The target is dynein light chain from Papaver nudicaule: MNISATGTTATKATKIRRMPSLEEAMKLATLADDLNVTVRSASMHVAMQQKAFLIARNLLAVDKSNKIVKPTPTQIALAIKKEFDASYGPAWHCIVGKSFGSFVTHSPGGFLYFSIDNLSLLLFKTEVQPVIQ

The starting design is a 70-residue minibinder: PPPLRLPIIVRSGKRRDSNGRRRRYFLFVPRPLTDAERRQIRRELEAMGYRVRFRPEPDGWTIITDALPQ

The site comprises a target loop (M19 to S21), a helix bearing nonpolar L22, A25, M26, L28 and A29 between acidic residues, and a strand (T38 to A42). All structures and binding changes here are computed predictions, not experimental observations. Each variant is built on and compared with the reference, the best design so far.

## Y50K

Q: I need a binder at least as good as the starting design. Does Y50K clear that bar?

A: Yes, it is predicted to match it, but is not adopted. Lysine, like tyrosine, rests against target M26, so this loop position seems not to need a ring.

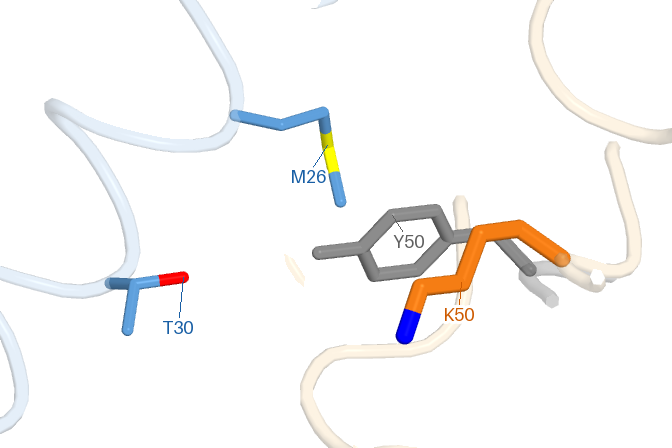
Y50K by target M26 and T30, with the old side chain gray, the new orange and target residues blue. Dashes in these pictures mark polar contacts in a single prediction; the text follows the consensus of the predictions, so the two can differ.

## R5K

Q: How does R5K change affinity?

A: It probably lowers it. In the binder's opening loop, arginine hydrogen-bonds to the target's M19 backbone and forms a salt bridge with E24. Lysine loses both, suggesting that charge cannot replace arginine's reach and hydrogen-bonding geometry.

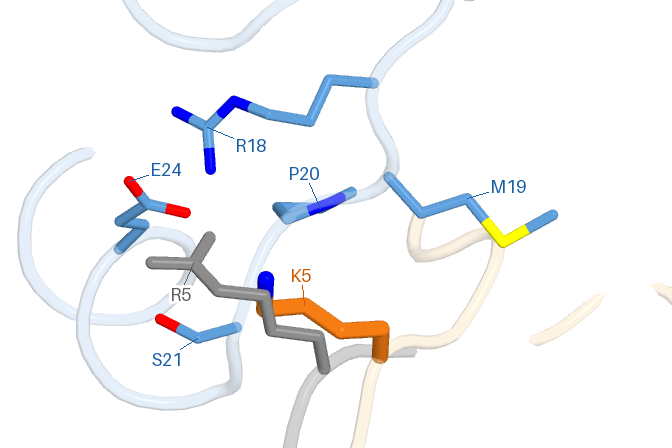
R5K by target M19, P20, S21 and E24.

## I9T/Y25F

Q: Should I prioritize I9T/Y25F?

A: Yes, predicted binding rises, and it becomes the reference. On the binder's first strand, position 9 still only grazes target A42. On the second, F25 covers target M26, A29, T30 and D33 without tyrosine's hydrogen bond to D33, which now pairs with binder R15. Neither substitution can be credited alone.

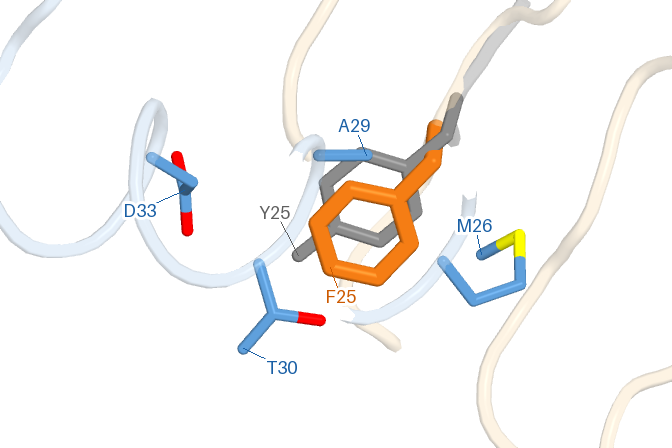
Y25F by target M26, A29, T30 and D33.

## F25W

Q: Is F25W at least as good as the reference?

A: No, it is predicted to fall far short. Tryptophan keeps target M26 and A29 but loses T30 and D33, and binder R15 loses its salt bridge. The larger ring may fit this helix face poorly.

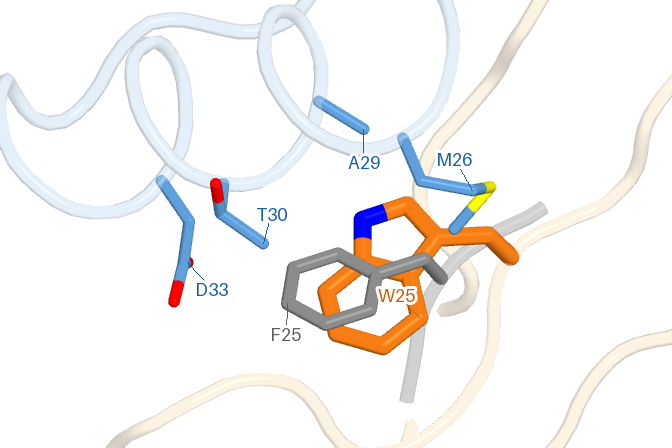
F25W by target M26, A29, T30 and D33.

## L6S

Q: What does L6S do to affinity?

A: It probably lowers it sharply. The backbone hydrogen bond to target P20 disappears, the binder shifts, and its R5 loses much of its hold. Leucine's nonpolar bulk may keep the opening loop in place.

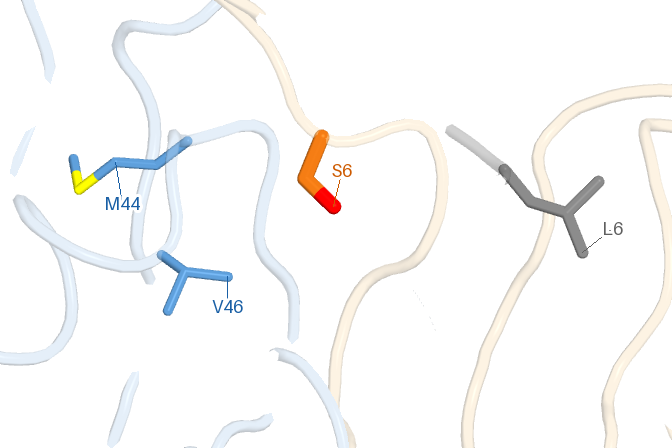
L6S by target M44 and V46, with the old binder overlaid on the new pose.

## L4P

Q: Does L4P deserve priority?

A: No, predicted binding falls steeply. L4 only brushes target P20 to L22, yet with proline the binder moves and its R5 loses the hydrogen bond to target M19. Proline's restricted backbone may distort the opening loop.

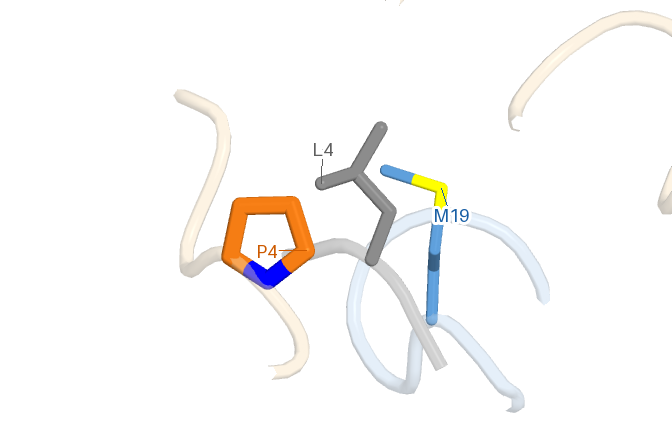
L4P by target M19, with the old binder overlaid on the new pose.

## V10R

Q: Does V10R measure up to the reference?

A: Yes, it is predicted to surpass it, and is carried forward. Valine lies against target L28 and A29, whereas arginine lies along target R40. Binder T9 and R11 gain backbone hydrogen bonds to target A42 and V39. This strand pairing plausibly outweighs the helix contacts lost at binder positions 8 and 10.

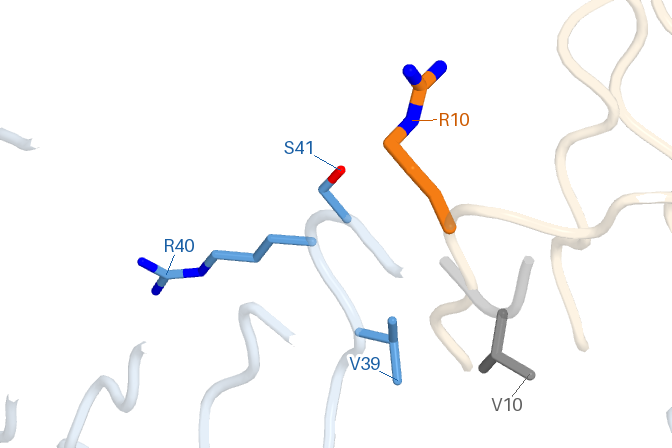
V10R by target V39, R40 and S41, with the old binder overlaid on the new pose.

## R11M

Q: How does R11M change affinity?

A: It probably raises it, giving a new reference. Methionine keeps the backbone bond to target V39 and adds contact with A25, L28 and A29. Its flexible, uncharged chain likely suits this nonpolar patch better.

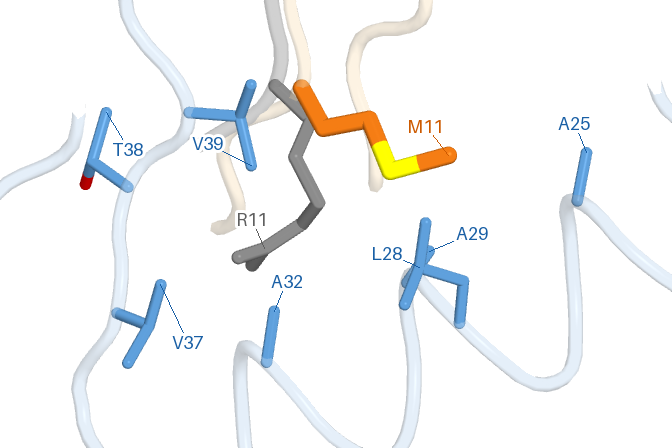
R11M by target A25, L28, A29 and V39.

## L6V

Q: Should I prioritize L6V?

A: There is no particular reason to: predicted binding is about the same, and L6 stays. Valine loses the backbone bond to target P20, but binder R5 keeps its contacts, so that bond alone appears dispensable.

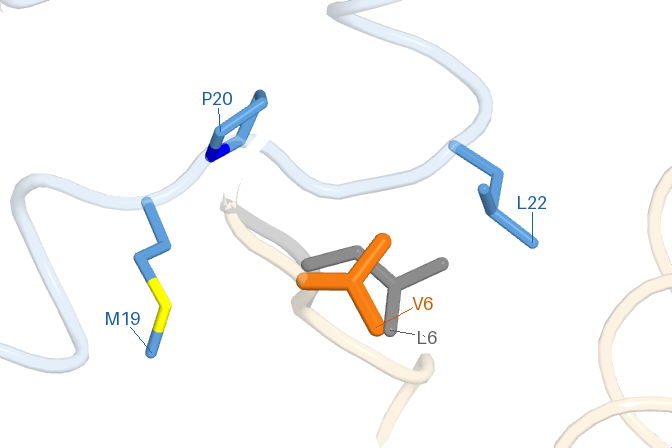
L6V by target M19, P20 and L22.

## M48H

Q: Does M48H meet the reference's standard?

A: Yes, it is predicted to match it, though M48 stays. Methionine, on the binder's helix, contacts target L22 and E23, while histidine only skims E23. That packing seems to contribute little.

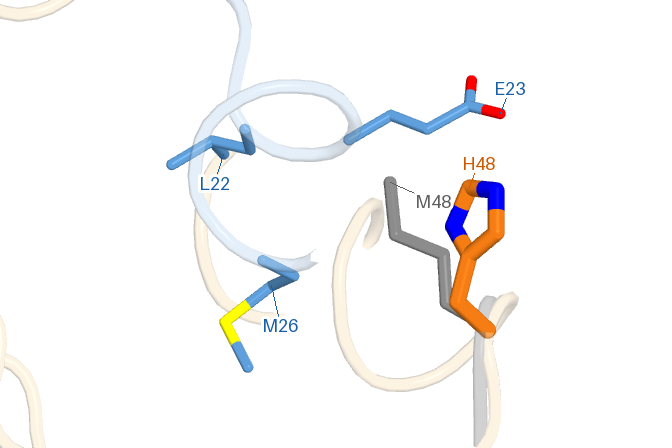
M48H by target L22, E23 and M26.

## L4F/R10V

Q: How does L4F/R10V affect affinity?

A: It probably lowers it greatly. Position 4 remains peripheral. V10 returns to the target helix, binder M11 loses target L28 and A29, and binder T9 unpairs from target A42. V10 and M11 may compete for one patch, although F4 could share the blame.

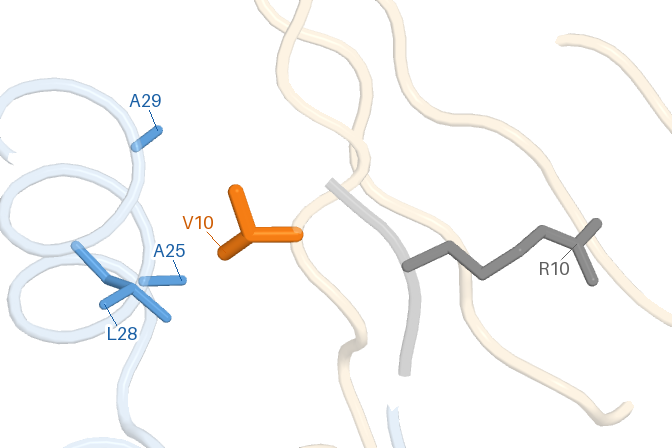
R10V by target A25, L28 and A29, with the old binder overlaid on the new pose.

## S12V/L27Y

Q: Is S12V/L27Y worth prioritizing?

A: No, predicted binding drops heavily. Both strand positions gain closer contact, V12 with target T38 and Y27 with target M26 and A29, but binder F25 loses target M26 and T30. Tyrosine may crowd F25, though neither substitution is tested alone.

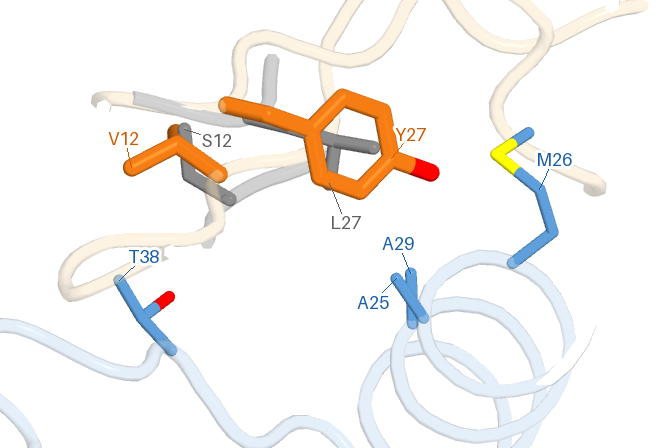
S12V/L27Y by target A25, M26, A29 and T38.

## T9V

Q: Does T9V hold up against the reference?

A: Yes, the two are predicted to be about equal, and T9 stays. Both branched residues suit a strand, and both keep the backbone bond to target A42, so the hydroxyl seems unnecessary.

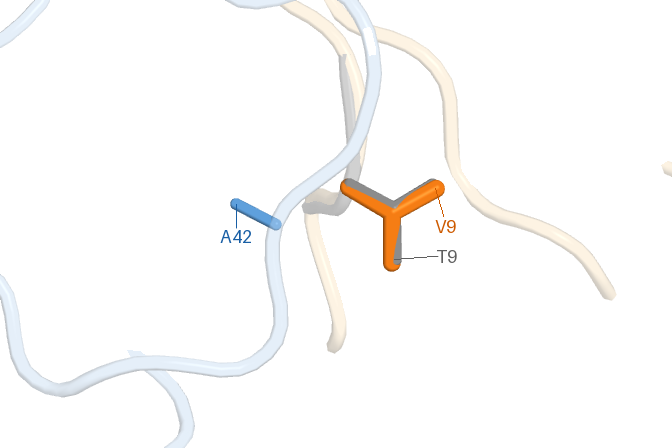
T9V by target A42.

## L27R

Q: How does L27R change affinity?

A: It probably lowers it sharply. Leucine lightly touches target M26 and A29, and arginine only M26. The binder shifts, separating its R23 from target D34 and its T65 from target M26. A long, charged chain may be unwelcome beside this nonpolar surface.

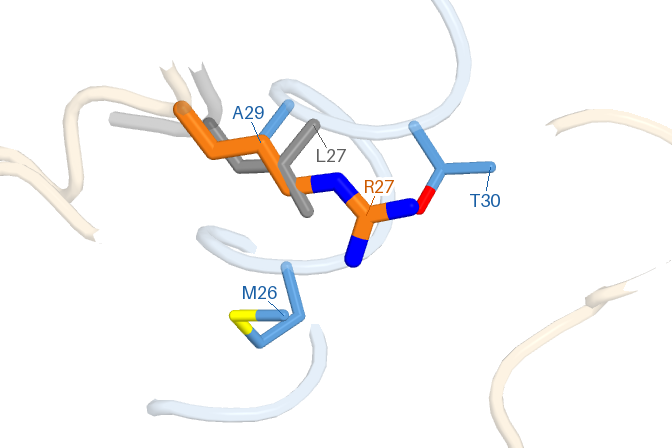
L27R by target M26, A29 and T30, with the old binder overlaid on the new pose.

## L6A

Q: Should I prioritize L6A?

A: No, predicted binding falls. Alanine, like valine, loses the bond to target P20, but here binder R5 also loosens from the target loop, as with serine. Alanine may be too small to brace the opening loop.

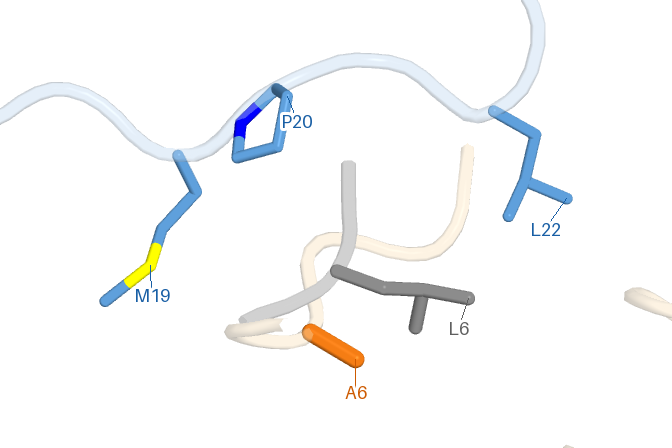
L6A by target M19, P20 and L22.

## I41T

Q: Is I41T at least the reference's equal?

A: Yes, it is predicted to match it, without replacing it. Threonine preserves this helix position's contact with target L22, perhaps through its methyl group, and binder L4 joins in.

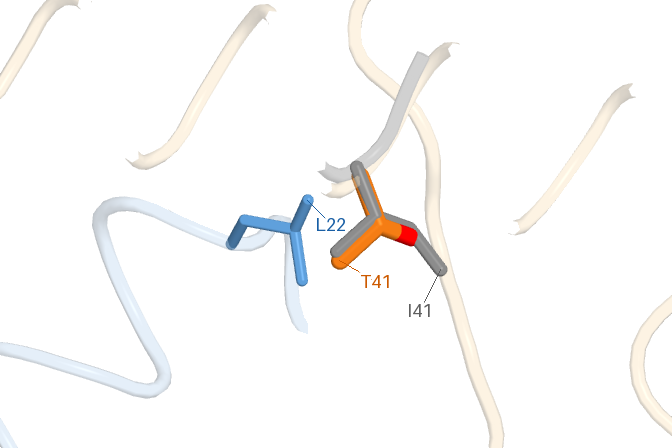
I41T by target L22.

## M48R

Q: What happens to affinity with M48R?

A: Probably little, so M48 stays. Arginine gives up target L22 and forms a salt bridge with E23. The changes may cancel, or, as histidine suggests, this position may matter little.

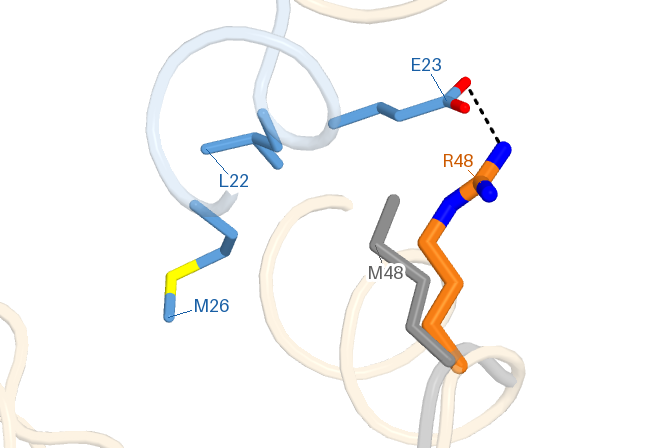
M48R by target L22, E23 and M26.

## L6M

Q: Does L6M merit priority?

A: Not particularly: predicted binding is essentially unchanged, and L6 stays. Methionine retains the backbone bond to target P20, consistent with a need for nonpolar bulk here.

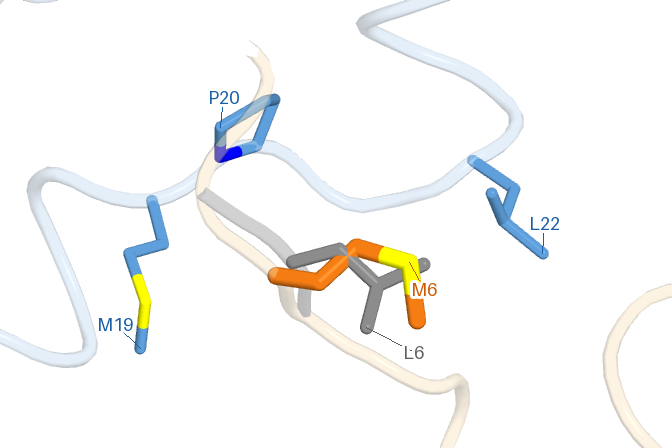
L6M by target M19, P20 and L22.

## The resulting design

The best design carries I9T/V10R/R11M/Y25F and is predicted to bind far better than the start, with a confidently modelled interface: PPPLRLPITRMSGKRRDSNGRRRRFFLFVPRPLTDAERRQIRRELEAMGYRVRFRPEPDGWTIITDALPQ

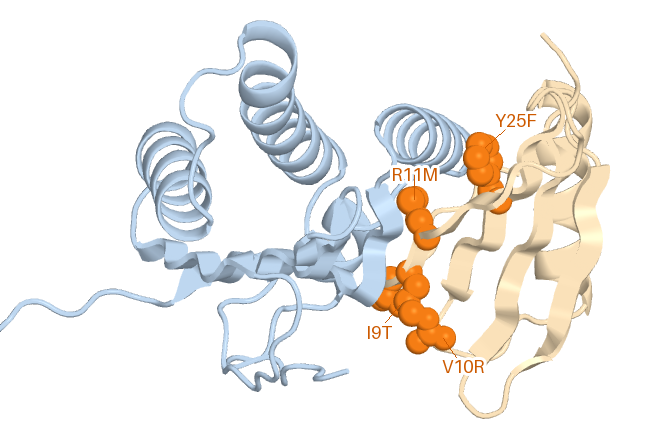
The final complex, with the target pale blue, the binder pale orange and the changed side chains as orange spheres.

## What the target wants

The predictions favor a binder strand paired with target V39 and A42, with R10 lying along target R40 and nonpolar M11 reaching target A25, L28 and A29. They favor phenylalanine at binder position 25 against the target helix, with binder R15 and R23 meeting its acidic end. The opening loop does best with arginine at 5 and leucine, methionine or valine at 6. Binder positions 9, 41, 48 and 50 tolerate the replacements tried.

The predictions argue against proline at 4, lysine at 5, small residues at 6, tryptophan at 25 and arginine at 27. Valine at 10 is also disfavored, and tyrosine at 27 is suspect, though tested only in combination.